Engineer: A phenylalanine sits midway along a helix of our target, the toxin RelE from an unclassified Mesorhizobium, and a nanobody is modelled against it.

The target sequence is MTRQVLYIASSEKDLKQFPIEVKQEVVFALRVAQDGGKSRYAVPMVGFNGASVPEIILNHNGDAYRAVYTVRFKEAVYVLHAFMKKSKVGSVTPRADMNLIRRRLKEAEAHYQRYFVRKIERQQNGDT

The starting nanobody is EVQLVESGGGLVQAGGSLRLSCVASGINLSSRFMAWYRQPPGNERDWVATILRRHTASADSVKGRFTVSRDNAKNTLYLQMNSLEPEDTATYYCWDYLKEIWGQGTLVTVSS

Predicted starting complex, target first:
Amino acid sequence: MTRQVLYIASSEKDLKQFPIEVKQEVVFALRVAQDGGKSRYAVPMVGFNGASVPEIILNHNGDAYRAVYTVRFKEAVYVLHAFMKKSKVGSVTPRADMNLIRRRLKEAEAHYQRYFVRKIERQQNGDT
Amino acid sequence: EVQLVESGGGLVQAGGSLRLSCVASGINLSSRFMAWYRQPPGNERDWVATILRRHTASADSVKGRFTVSRDNAKNTLYLQMNSLEPEDTATYYCWDYLKEIWGQGTLVTVSS
Repeated sequence: MTRQVLYIASSEKDLKQFPIEVKQEVVFALRVAQDGGKSRYAVPMVGFNGASVPEIILNHNGDAYRAVYTVRFKEAVYVLHAFMKKSKVGSVTPRADMNLIRRRLKEAEAHYQRYFVRKIERQQNGDT
Repeated sequence: EVQLVESGGGLVQAGGSLRLSCVASGINLSSRFMAWYRQPPGNERDWVATILRRHTASADSVKGRFTVSRDNAKNTLYLQMNSLEPEDTATYYCWDYLKEIWGQGTLVTVSS
């Protein structure tokens, strides 16, 4: 079953700011994730449940572009955050970005319960 | 203007092979972000395969049987379909991610 791709808060707007070559690789990785696959650029983020929150890191003209999404949900892939990191400071994600990712993961969980779980329970109202 | 024209569909026996073509005009397919979709009779359009530069991905239902590729000199996208099954019966469309345009489609019918 193919998952939908959904964007939390400003994540779509922020992704659109990426250089086109980077953006295309992110969209390709999301397409792969929709079918349960894993992009060669995706690495599980530390501090999240197993491999359920991958991060795509792409270097372009000396900058590191990062896109974070979750594959935790059976029917949806949620894009949580897209951001750029200028300096080569290893793999450490800034605290502010980590906090944002955690908050948006909670938003994704709430949305999933409302739109996918409750929708299944109330199927008499129409087609999906 | 930009146009995508699919061809190569037809009637084929189960287990057979077929190659679909998508000829582009008004855009250059070299390294371009493209896909194949299919629409079974009476159903929604389903993703089949995607290509970006040299990297490809396919839906699980066709993985190992269908291969997307392109010929830059002919500005043409291909879908090689092997080991065809009746469930592969559909109208097949090519899709350009950048311009968000569809081709007209080509019908593939797989008989048992």

How do the two meet?

Analyst: These structures are models, so every effect on binding is a prediction, not a measurement. Numbering runs sequentially along each chain, with no antibody scheme. That phenylalanine, target F28, is surrounded by binder F33 from CDR1 and T50, L52, H55 and A57 from CDR2. Binder R53 forms a salt bridge with target E25, and framework W47 rests on target R31 and D35. Each mutant alters the binder and is compared with the reference, the best design so far.

Engineer: What does L98A do in CDR3?

Analyst: It is predicted to weaken binding. L98 rests against target I20, and alanine may be too short to cover that hydrophobic side chain. The mutant has no reliable pose to check this against.

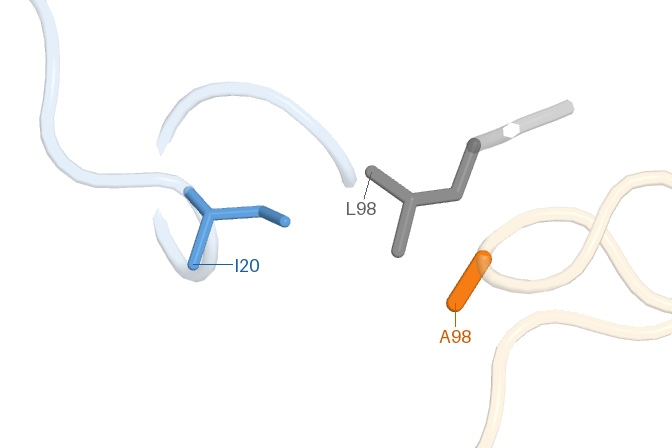
L98A beside target I20, with the old side chain gray, the new one orange and target residues blue. The close-ups each come from a single predicted structure, whose polar contacts are dashed; some don't hold up in repeat predictions, and the text doesn't count them.

Engineer: And T56Y in CDR2?

Analyst: That scores below the reference. Tyrosine only grazes target F28, as threonine does, while the contacts around it shift. Binder H55 gains a hydrogen bond to target E25, but F33 loses target Q24 and W47 loses target R31. The larger ring seems to disturb its neighbors without adding a grip of its own.

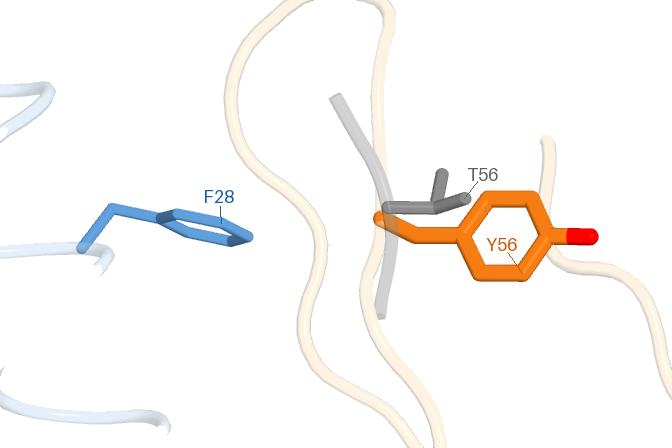
T56Y near target F28, with the old binder laid onto the new pose.

Engineer: Suppose R53K, H55R and S58Y go in together.

Analyst: The mutant scores about level with the reference, so we keep the starting design. K53 preserves the salt bridge to target E25. R55 adds another and still lies on target F28, but it gives up histidine's hydrogen bond to target R40 and puts a positive charge near that arginine. Gain and cost may cancel. Position 58 only brushes target D35 either way.

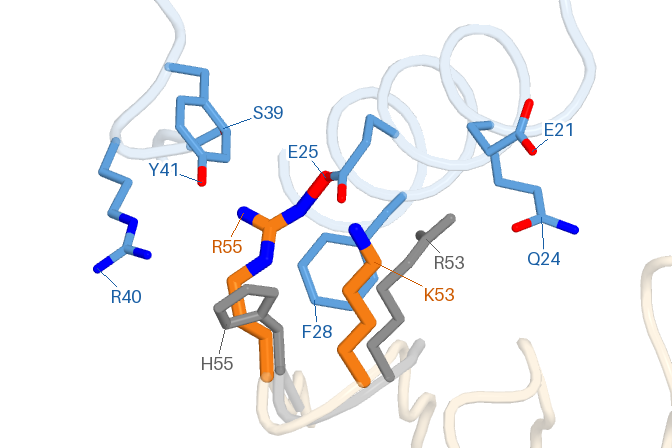
H55R and R53K among target residues including E25, F28 and R40.

Engineer: How does L52M fare?

Analyst: It is predicted to bind far worse. L52 fits against target Q24, E25 and F28, and with methionine no dependable pose emerges. Both are hydrophobic, so leucine's compact, branched shape probably matters.

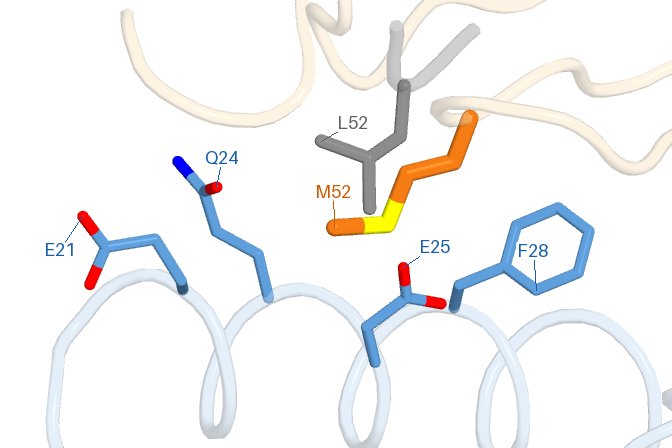
L52M with target E21, Q24, E25 and F28.

Engineer: What about T50S, A57P and Y97N combined?

Analyst: The calculation strongly disfavors them and settles on no clear pose. In the reference, T50 and A57 both touch target F28, while Y97 in CDR3 skims target R31. Serine removes a methyl group, proline constrains the backbone and asparagine removes a ring, but the blame cannot be divided.

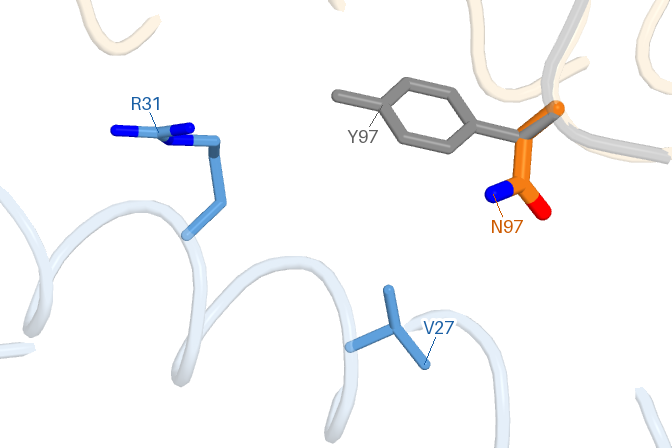
Y97N near target V27 and R31, with the mutant laid onto the earlier design's pose.

Engineer: Take F33N in CDR1.

Analyst: This change is predicted to destabilize the complex severely. The F33 ring spans target Q24, V27 and F28. A small polar amide is unlikely to cover that largely nonpolar patch, and the mutant's placement is uncertain.

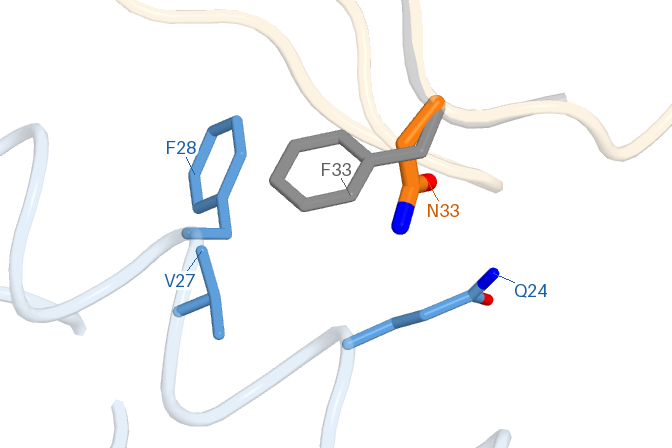
F33N with target Q24, V27 and F28, the mutant laid onto the earlier design's pose.

Engineer: Where does L98V land?

Analyst: It is predicted to bind better and becomes the reference. Valine loses leucine's contact with target I20 and only grazes target Q24, so the contacts don't explain the gain. Since alanine scores below leucine here, shrinking the side chain is not enough in itself.

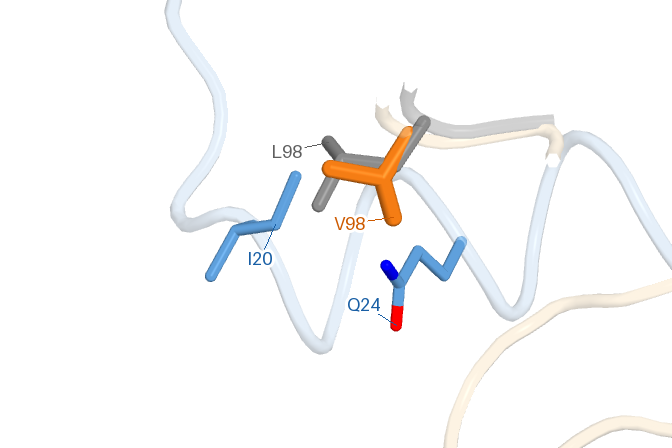
L98V beside target I20 and Q24.

Engineer: With V98 in place, what does F33N do?

Analyst: It scores far below the new reference. The ring that covers target Q24, V27 and F28 is gone, and again there is no trustworthy pose. V98 does not appear to compensate.

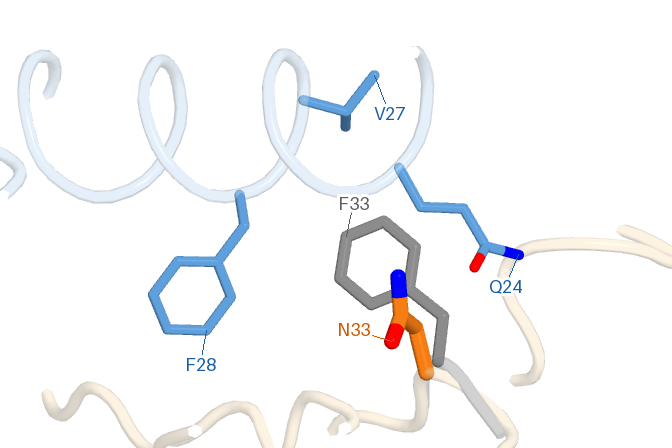
F33N near target Q24, V27 and F28, with the mutant laid onto the earlier design's pose.

Engineer: And F33N with H55R and Y97L?

Analyst: That mutant is predicted to bind much worse, with no convincing pose. It replaces three rings at once: F33 on the target helix, H55 against target F28 and R40, and Y97 near target R31. Their separate effects can't be read from it.

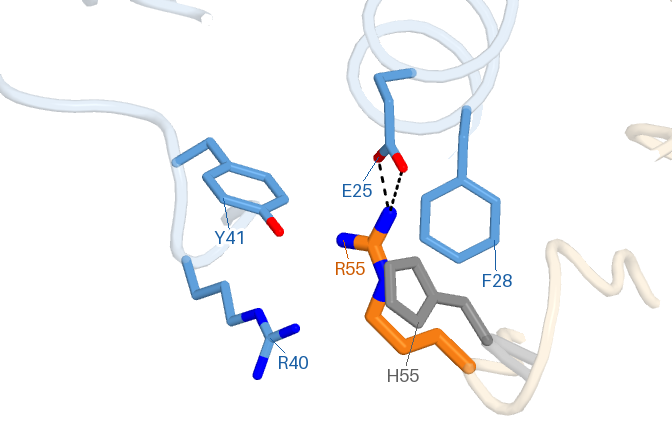
H55R with target E25, F28, R40 and Y41.

Engineer: What happens with Y97L alone?

Analyst: It is predicted to weaken binding sharply and leaves the pose unresolved. Y97 makes only a glancing contact with target R31, which doesn't account for so large a loss. Tyrosine might support the shape of CDR3 in a way leucine cannot.

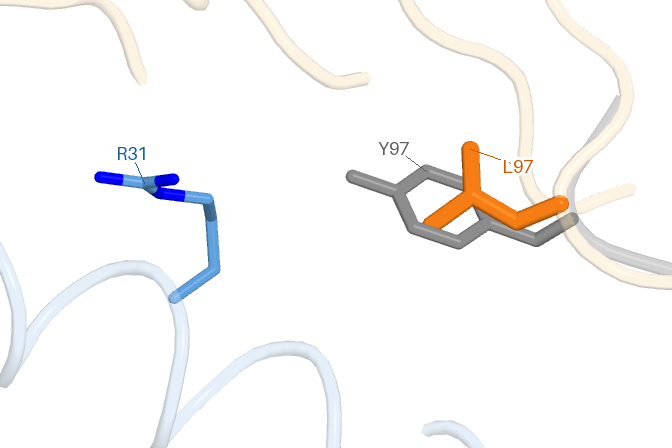
Y97L near target R31, with the mutant laid onto the earlier design's pose.

Engineer: How about F33N, H55R and S58N?

Analyst: The calculation disfavors this combination. N33 forms hydrogen bonds with target Q24 but loses the ring's contacts with target V27 and F28. R55 pairs with target E25 while sitting close to the like charge of target R40. N58 hardly reaches target D35, and binder D60 now lies near that same acid. The new polar bonds apparently don't repay the lost packing and the repulsions.

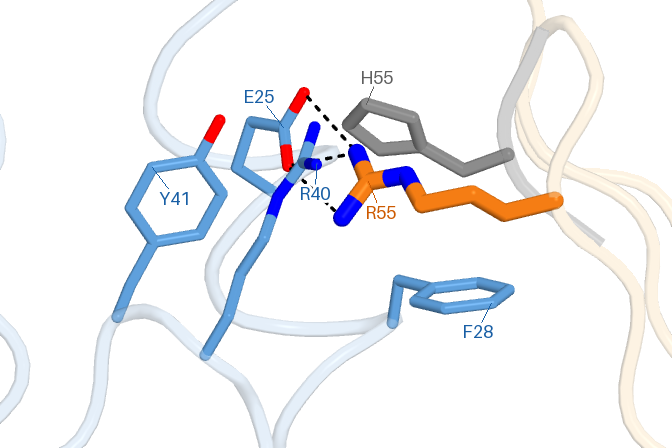
H55R among target E25, F28, R40 and Y41.

Engineer: And F33N with R53K and H55R?

Analyst: Predicted binding is essentially unchanged, so the reference stays. N33 again trades broad packing for hydrogen bonds to target Q24. K53 and R55 both pair with target E25, and R55 lies against target F28 and Y41. Binder Y97 gains target V27, and V98 gains target I20 and Q24. Together these may offset the missing ring.

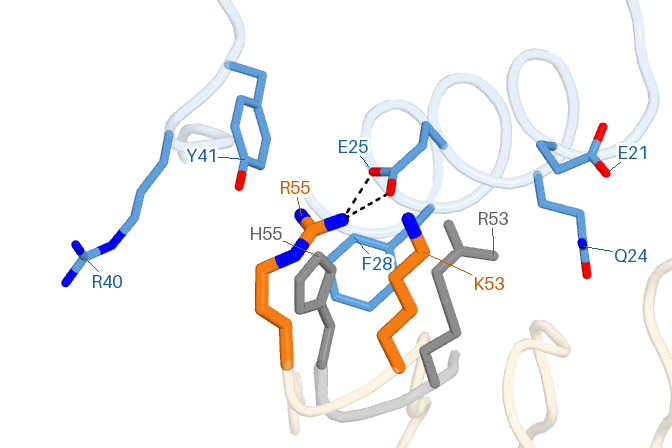
H55R and R53K with target residues including E25, F28 and Y41.

Engineer: What does F33Y give with R53K and H55R?

Analyst: This mutant is predicted to stabilize the complex greatly, and all three changes carry into the new reference. Y33 keeps the ring's packing on target Q24, V27 and F28 and adds a backbone hydrogen bond with Q24. K53 and R55 both pair with target E25, although R55 is near target R40. Binder Y97 gains target Q24 and V27, and V98 gains target I20, while W47 loses target D35 and A57 loses target F28.

The previous mutant differs only at position 33, so tyrosine clearly scores above asparagine in this setting, probably because it offers both packing and a hydrogen bond. Its advantage over phenylalanine is not isolated.

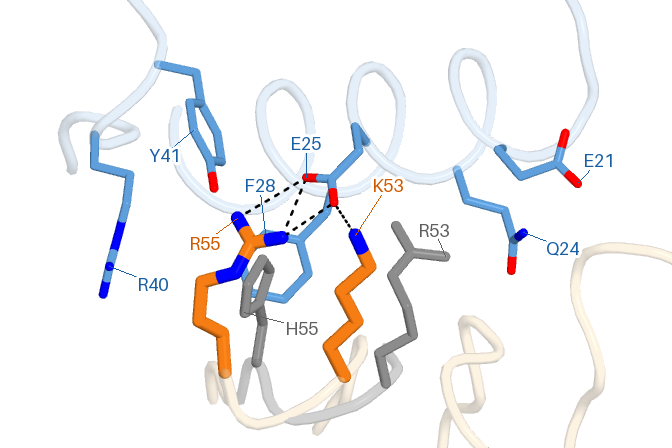
H55R and R53K among target residues including Q24, E25, F28 and R40.

Engineer: From there, what about L52E, R55V and Y97F?

Analyst: They score far below the reference and yield no reliable pose. L52E puts an acid where leucine meets target E25 and F28, and R55V removes a salt bridge to E25. Y97F takes the hydroxyl off a ring that now lies on target K23, Q24 and V27. Any of them could contribute.

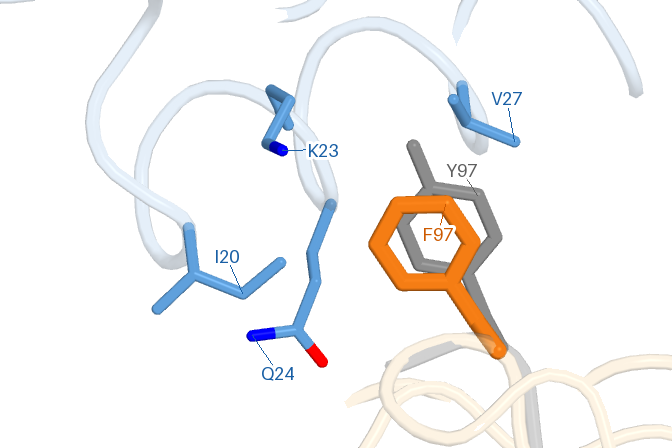
Y97F with target I20, K23, Q24 and V27, the mutant laid onto the earlier design's pose.

Engineer: What is the effect of Y97D?

Analyst: It is predicted to bind far worse. Aspartate makes a salt bridge with target K23 and a hydrogen bond to target Q24, but tyrosine's packing on those two and target V27 disappears. Binder Y33 also loses its hydrogen bond to Q24, and V98 its contact there. Despite a new bond from binder Y37 to target R31, polar pairing seems a poor substitute for the ring.

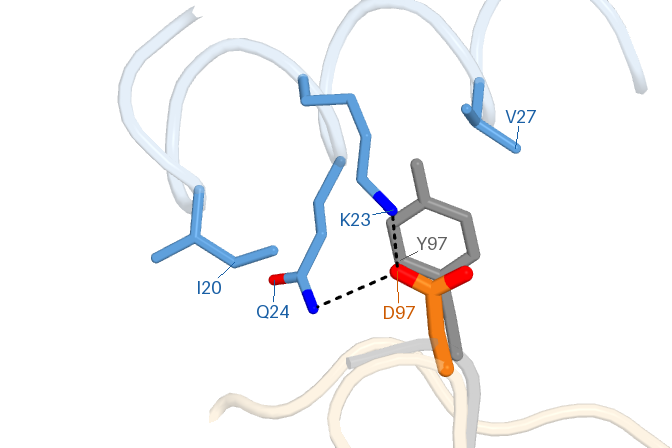
Y97D beside target I20, K23, Q24 and V27.

Engineer: Consider Y33D, T50Y and L52V.

Analyst: The set is heavily disfavored by the calculation, and no clear pose remains. All three original residues touch target F28. The changes swap a ring for a charge, add bulk at 50 and shorten the leucine, plausibly spoiling the fit around F28, though no single one can be blamed.

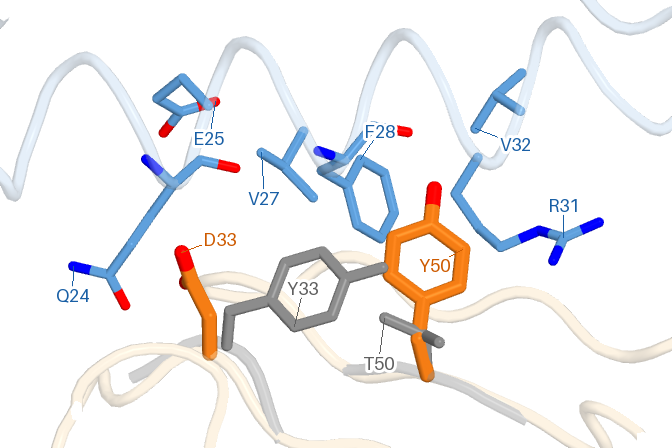
Y33D and T50Y near target residues including V27 and F28, with the mutant laid onto the earlier design's pose.

Engineer: How do N28T, L29I and K99D compare?

Analyst: They score about the same as the reference and are not kept. These binder positions, two in CDR1 and one in CDR3, make no lasting contact with the target before or after, which may be why even a charge reversal is tolerated.

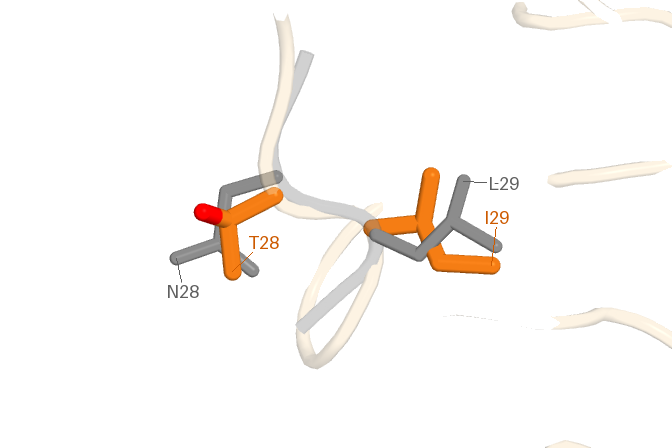
N28T and L29I, with no target residue close enough to be drawn.

Engineer: What if K53R restores the arginine?

Analyst: The calculation has no real preference, so K53 stays. Either side chain forms the salt bridge with target E25, suggesting that the positive charge matters more than the group carrying it.

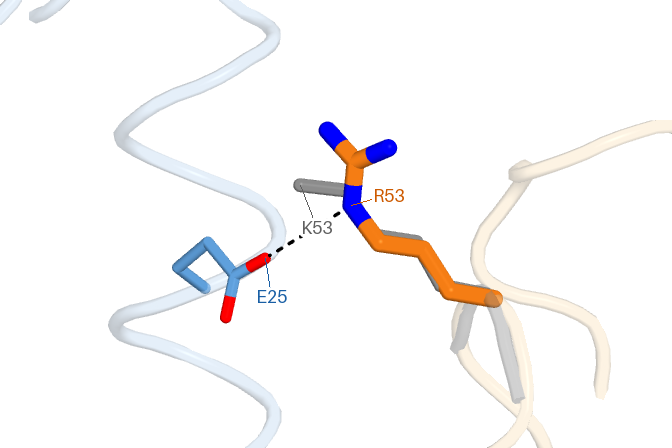
K53R with target E25.

Engineer: And L52Q?

Analyst: It is predicted to destabilize the complex badly, with no dependable pose. Leucine's nonpolar fit against target Q24, E25 and F28 gives way to a longer, polar side chain. As with methionine, the loss of leucine's branched shape may be the problem.

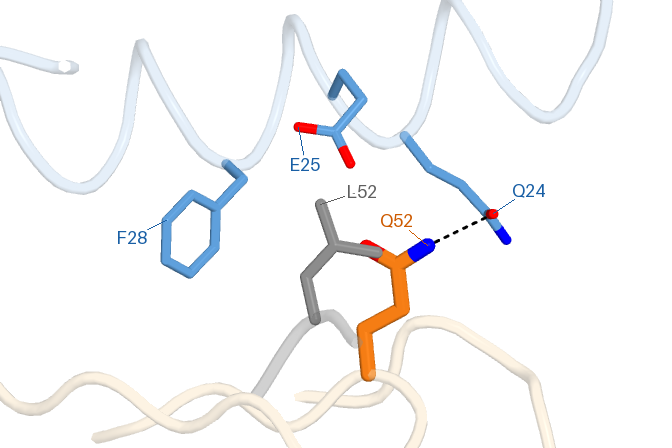
L52Q beside target Q24, E25 and F28.

Engineer: Which design comes out best overall?

Analyst: The one carrying F33Y, R53K, H55R and L98V. It is predicted to bind far better than the start, though confidence in its modelled interface is only moderate.

Its sequence is EVQLVESGGGLVQAGGSLRLSCVASGINLSSRYMAWYRQPPGNERDWVATILKRRTASADSVKGRFTVSRDNAKNTLYLQMNSLEPEDTATYYCWDYVKEIWGQGTLVTVSS

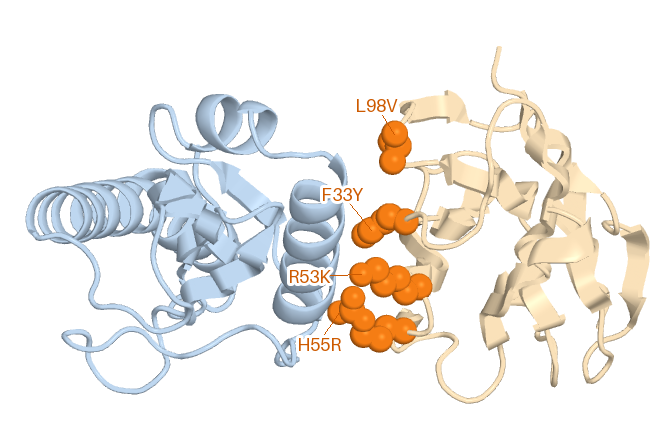
The whole final complex, with the target pale blue, the binder pale orange and side chains that differ from the start as orange spheres.

Engineer: So what does this target want from a binder?

Analyst: The predictions favor close packing along the helix around target Q24, V27 and F28. That means an aromatic ring at binder 33, tyrosine in the best design, with leucine at 52 and tyrosine at 97. T50 on target F28 and W47 on target R31 complete the surface, though neither is changed alone. At 98, near target I20, valine is preferred to leucine, and leucine to alanine. Target E25 is met by positive charge: lysine or arginine at 53, and arginine at 55, which is favored only as part of a combination and sits near target R40.

The calculation disfavors methionine or glutamine at 52, tyrosine at 56, and leucine or aspartate at 97. Asparagine at 33 at best breaks even, with other changes alongside. On this helix, avoid giving up a well-fitted ring just to gain a hydrogen bond or salt bridge.